Mutating a minibinder against a Peptoniphilus monooxygenase

The target is the antibiotic biosynthesis monooxygenase from Peptoniphilus.

Target sequence: MKFFTRKILTKENYNKALELLKELRDKSRLEQGCIYYDLYSDVDSPYTIIINEEWENLEFQQKHTQSEHFKRIVPLVAELVKEKSPLIRFDELKEIK

Starting minibinder sequence: MIKKFKELGKLLKKEFPDLKIKSEYELLNDDKIMAIIEFEGKNFTFYINFIYDKNKKSFSYSSYSYTEDSKGIRKEIIEIAKEFLKKQ

Computed backbone of the complex, before any changes:
């Protein structure tokens, strides 16, 4: 199960949010069932951080939302964002051969 | 590789002039390059996410899958993108 969301920040909050999200990324990558957890910048929208993540199934993603790092970091990032963005669920990745 | 994703965006805009197409290109991760392309028609909106993995040297894609009205055109777009991305 693949998930995508944006964190839209102000210039002032960007570096603080990025450091928090790097910790969230690094700890999430160690969780069972995490296939990937990646951060991206947007070349056309400064101060936007994109989270792209994939979990083996919904149960592992639900366990992720109960983790210490999720419960601590996600609310802190939520205080820094300029606006709320939805969590978008994509179909599983398909390789182009 | 951002150039190739930008060229894909231009190709799709040319092939589907009746769609509003917005491309976003990402570069925070040294291992992967991602393009997210939003497609908006009269009665639907969907996204296709293309990823190039630098370690595997391969492309992958996924789509946001919740409008049946877009299924035919989404499938056509994916096939065109696959052919474009396979060519080096």

All structures and binding changes here come from computational predictions of each variant's interface, not from measurements.

The first mutant, I36A, ranks far higher for predicted binding than the starting design. Position 36, on the binder's second strand, rests against target F4 as either isoleucine or alanine, so that contact alone does not explain the gain. The binder's first strand does shift, however: its backbone now pairs with target V43 through E26 instead of Y25. The smaller side chain may let the sheet settle more comfortably onto the target. I36A is carried forward as the running best.

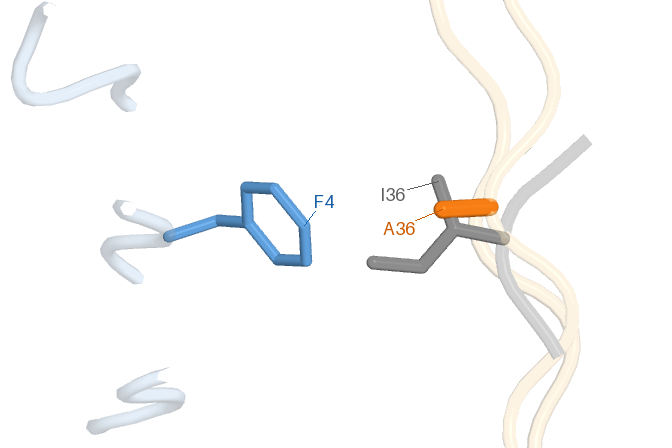
Binder mutation I36A beside target F4, with the old side chain in gray, the new one in orange and the target in blue. The close-ups each come from a single predicted structure, whose polar contacts are dashed; only those that persist from model to model count as bonds in the text.

In the predictions, E26V appears to compromise binding. On the binder's first strand, valine keeps the backbone hydrogen bond and packing with target V43 and removes a negative charge near target D44. Elsewhere, though, binder M34 loses target F4 and N52, and binder I51 loses target L93. The lost packing may outweigh the relief from repulsion, and the mutant is set aside.

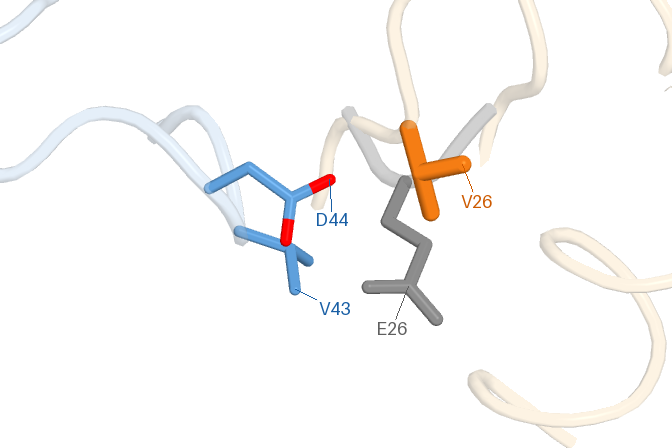
Binder mutation E26V with target V43 and D44.

S60F, compared with the running best, produces much looser predicted binding. Serine on the binder's fourth strand touches target L93, while phenylalanine also reaches K94 and E95. Meanwhile binder I51 separates from target L93, and binder L28 loses a hydrogen bond to target S41. In this background, making room for the ring seems to disturb other contacts.

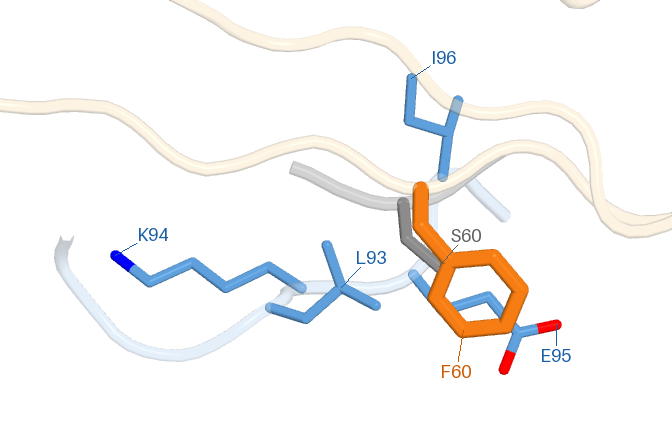
Binder mutation S60F with target L93, K94, E95 and I96.

Benchmarked against the running best, E24A+N29D+K86A ranks far lower for predicted binding. On the binder's first strand, D29 gains salt bridges with target R25 and R29, but leaves target Y40 and sits near the like charge of target D38. Binder A24 gives up a salt bridge with target R6. On the binder's second helix, A86 only grazes target K97, where lysine lay against both I96 and K97. The first strand also returns to its original pairing with target V43. No single mutation can be blamed, and none is kept.

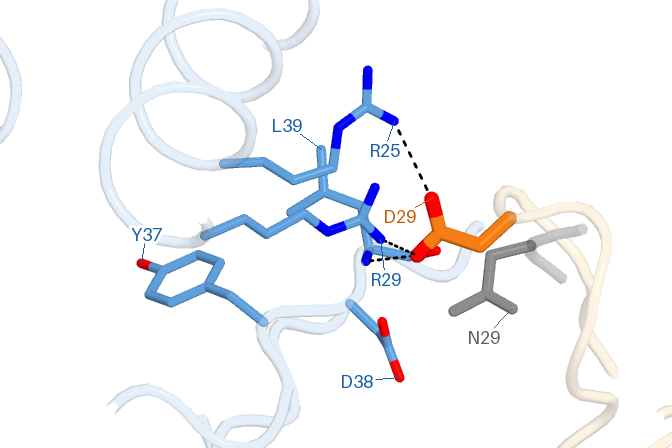
Binder mutation N29D with target R25, R29, Y37, D38 and L39, the old binder superimposed on the new pose.

According to the modelling, I51V appears to compromise binding severely. Isoleucine on the binder's third strand reaches target L93, whereas the shorter valine only brushes target Y40. The hydrogen bond from binder S58 to target E95 also disappears. Even a conservative trim can evidently leave a hydrophobic partner out of reach.

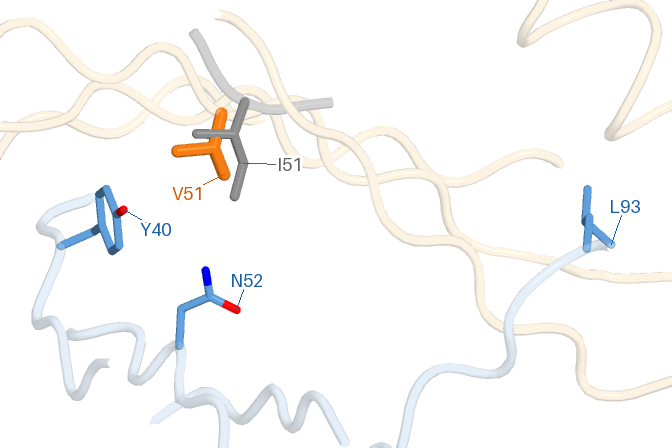
Binder mutation I51V with target Y40, N52 and L93.

K32F gives much looser predicted binding than the running best. Lysine on the binder's second strand forms a salt bridge with target D38 and lies against target Y40. Phenylalanine could offer packing but no charge, which may be the problem. The mutant cannot be placed reliably on the target, so its contacts are unknown.

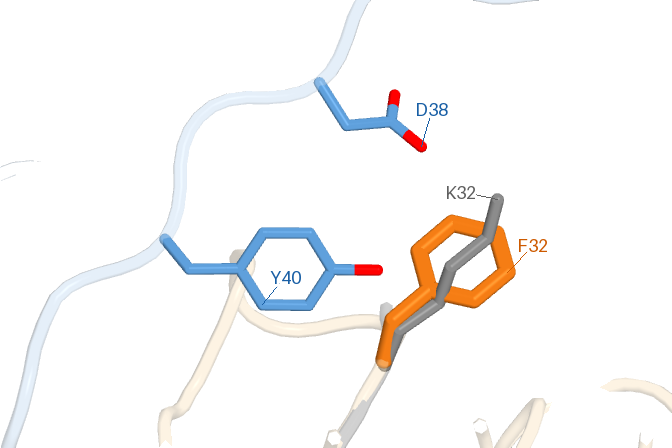
Binder mutation K32F with target D38 and Y40, the mutant superimposed on the earlier design's pose.

Against the running best, S63R ranks far lower for computed binding. Binder S63, on the fourth strand, shares a backbone hydrogen bond with target D91. With arginine, no dependable arrangement of the complex emerges. A backbone contact can still depend on the side chain, and a long one may crowd this pairing.

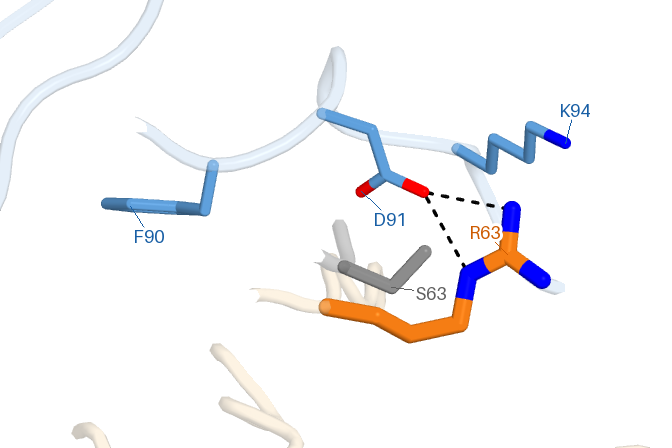
Binder mutation S63R with target F90, D91 and K94.

L28A is predicted to weaken binding sharply. Alanine keeps the first strand's backbone pairing with target S41, but loses a further hydrogen bond to that residue and leucine's packing against target V43. Binder I51 and S58 also lose their respective target partners, L93 and E95. A methyl group is probably too short to brace the strand here.

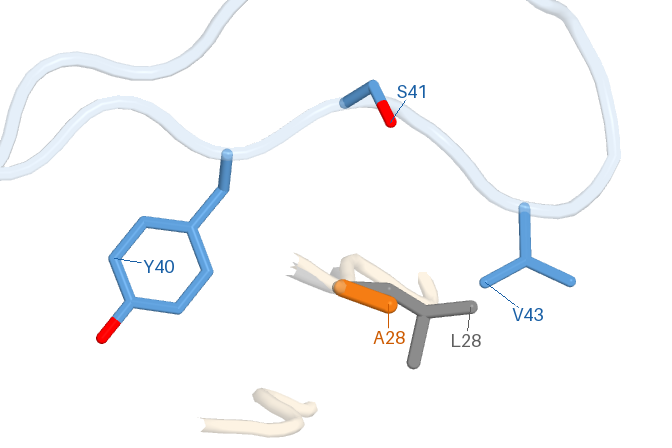
Binder mutation L28A with target Y40, S41 and V43.

S63V, set beside the running best, produces much looser modelled binding. As with arginine, the complex is too uncertain to show whether the backbone bond to target D91 survives. Since a long, charged residue and a compact, branched one both fare badly, serine's small size or its hydroxyl may be what matters.

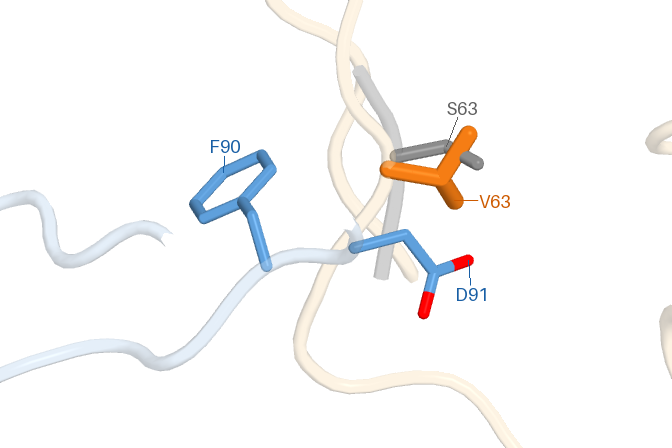
Binder mutation S63V with target F90 and D91, the mutant overlaid on the earlier design's pose.

Benchmarked against the running best, Y61L ranks far lower for predicted binding. Tyrosine on the binder's fourth strand pairs with the backbone of target K94 and lies against K94 and I96. The leucine mutant yields no trustworthy pose, so it is only an inference that this stretch needs the ring's broad surface. The running best still carries I36A alone.

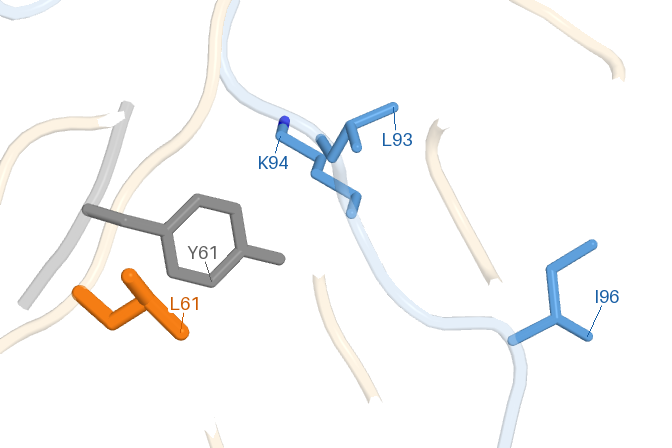
Binder mutation Y61L with target L93, K94 and I96.

In the predictions, K6R+E26V+S60F appears to boost binding. On the binder's first helix, K6 has no steady partner, while R6 forms a salt bridge with target D44. Binder V26 removes the like charge near that aspartate, F60 spans target L93, K94 and E95, and binder S62 gains a hydrogen bond to the backbone of target D91.

E26V and S60F each fare poorly alone, but this time the packing of binder M34 and I51 survives. K6R is never tested by itself, and K6 also reaches target D44 in several losing mutants, so the credit belongs to the combination. All three mutations join the running best.

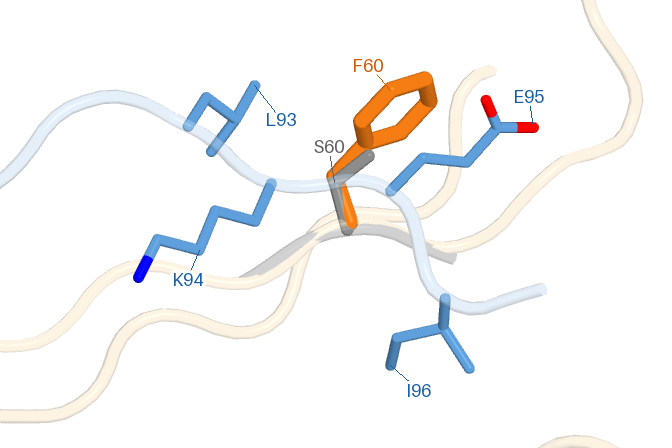
Binder mutation S60F with target L93, K94, E95 and I96.

L28K, compared with this new running best, produces tighter predicted binding. Lysine preserves leucine's hydrogen bonds with target S41 and its packing against target V43, so the contacts give no clear reason for the gain. Unlike alanine, lysine has a long hydrocarbon stem for packing, and its charged tip may suit an acidic neighborhood that includes target D42 and D44. L28K is kept.

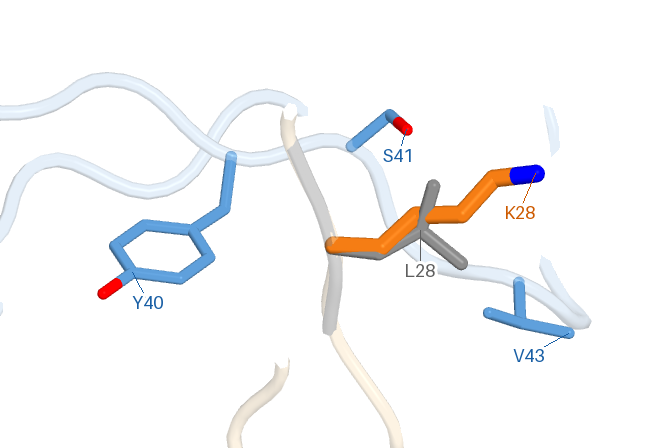
Binder mutation L28K with target Y40, S41 and V43.

Against the running best, R74K ranks far lower for computed binding. Arginine on the binder's second helix has no lasting target contact, and lysine only skims target D91. Binder S62 switches its hydrogen bond from the backbone of target D91 to target K2, and binder K86 loses its bond to the backbone of target K97. The effect seems indirect, perhaps because arginine supports the binder's own fold.

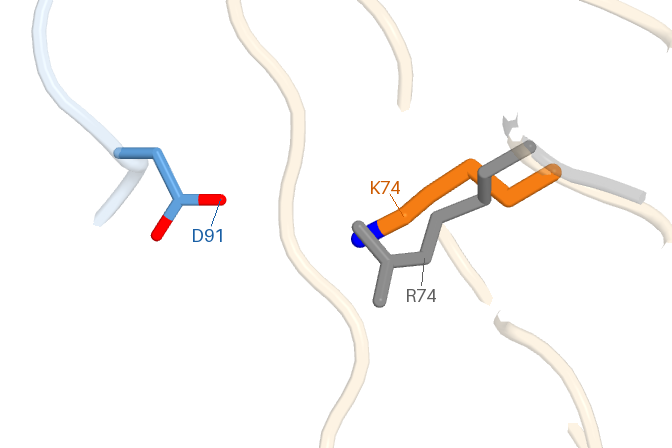
Binder mutation R74K with target D91.

S23T+D69E+R74K is predicted to compromise binding heavily. Binder positions 23, on the first strand, and 69, on the second helix, make no stable target contact before or after, while K74 again grazes target D91. The result is consistent with R74K alone, though the contacts explain little. The running best is unchanged.

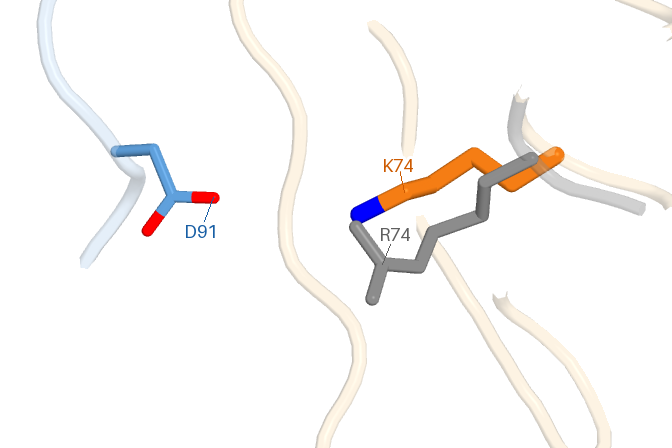
Binder mutation R74K in the triple mutant, with target D91.

S70A produces predicted binding roughly equivalent to that of the running best. Neither serine nor alanine at this position on the binder's second helix engages the target consistently, which fits a neutral result. The mutation is not carried forward.

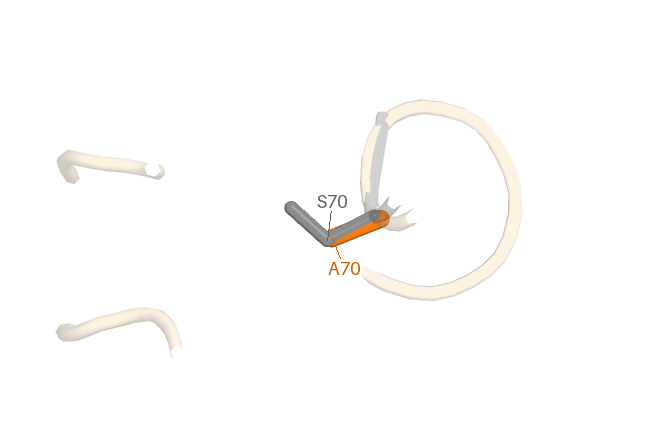
Binder mutation S70A, with no target residue near enough to draw.

Benchmarked against the running best, L85Q ranks lower for predicted binding. Leucine on the binder's second helix lightly touches target I96. Glutamine loses that contact, and neighboring binder K86 loses its hydrogen bond to the backbone of target K97. A hydrophobic residue may help hold the end of this helix in place, and L85 stays.

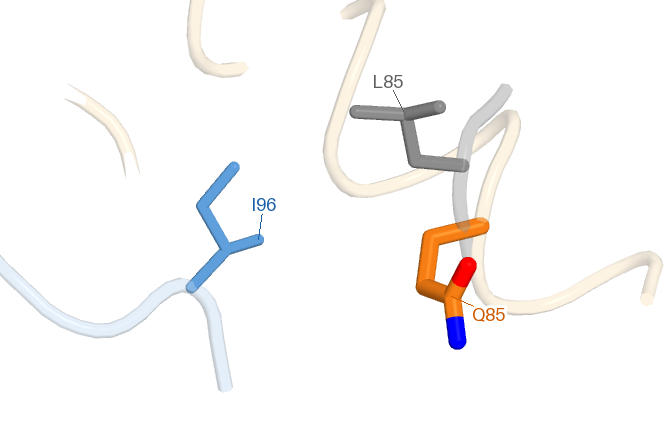
Binder mutation L85Q with target I96.

The overall best design is K6R+E26V+L28K+I36A+S60F. It ranks far above the start for predicted binding, and its interface is modelled with confidence.

Final sequence: MIKKFRELGKLLKKEFPDLKIKSEYVLKNDDKIMAAIEFEGKNFTFYINFIYDKNKKSFFYSSYSYTEDSKGIRKEIIEIAKEFLKKQ

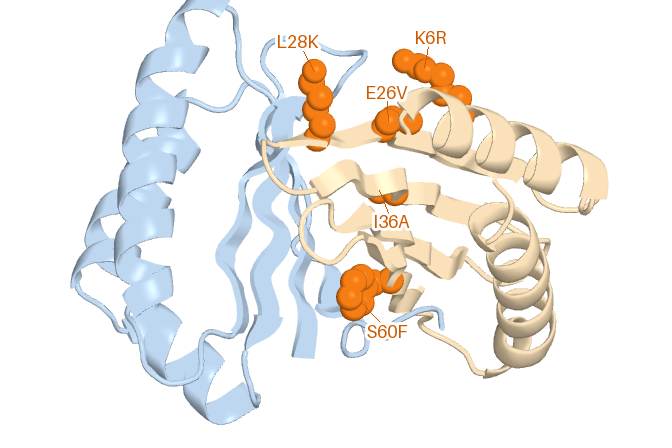
The whole final complex, with the target in pale blue, the binder in pale orange and the side chains that differ from the start as orange spheres.

For this target, the predictions favor a binder sheet that pairs backbone to backbone along two stretches. Binder positions 26 and 28 pair with target V43 and S41, while binder F59, Y61 and S63 pair with target I96, K94 and D91. Between these strands, the preferred binder has a small alanine at 36 against target F4, a full-length isoleucine at 51 against target L93, and a lysine at 32 serving target D38 and Y40. Along them, it has a long, positive side chain at 28, tyrosine at 61 and serine at 63. Arginine at 6 and valine at 26, near target D44, are favored as a set with phenylalanine at 60.

The predictions argue against trimming binder position 28 to alanine or 51 to valine, enlarging S63, swapping K32 for phenylalanine or Y61 for leucine, and introducing E26V or S60F alone. They also favor retaining binder R74 and L85, even though these residues have little direct contact with the target.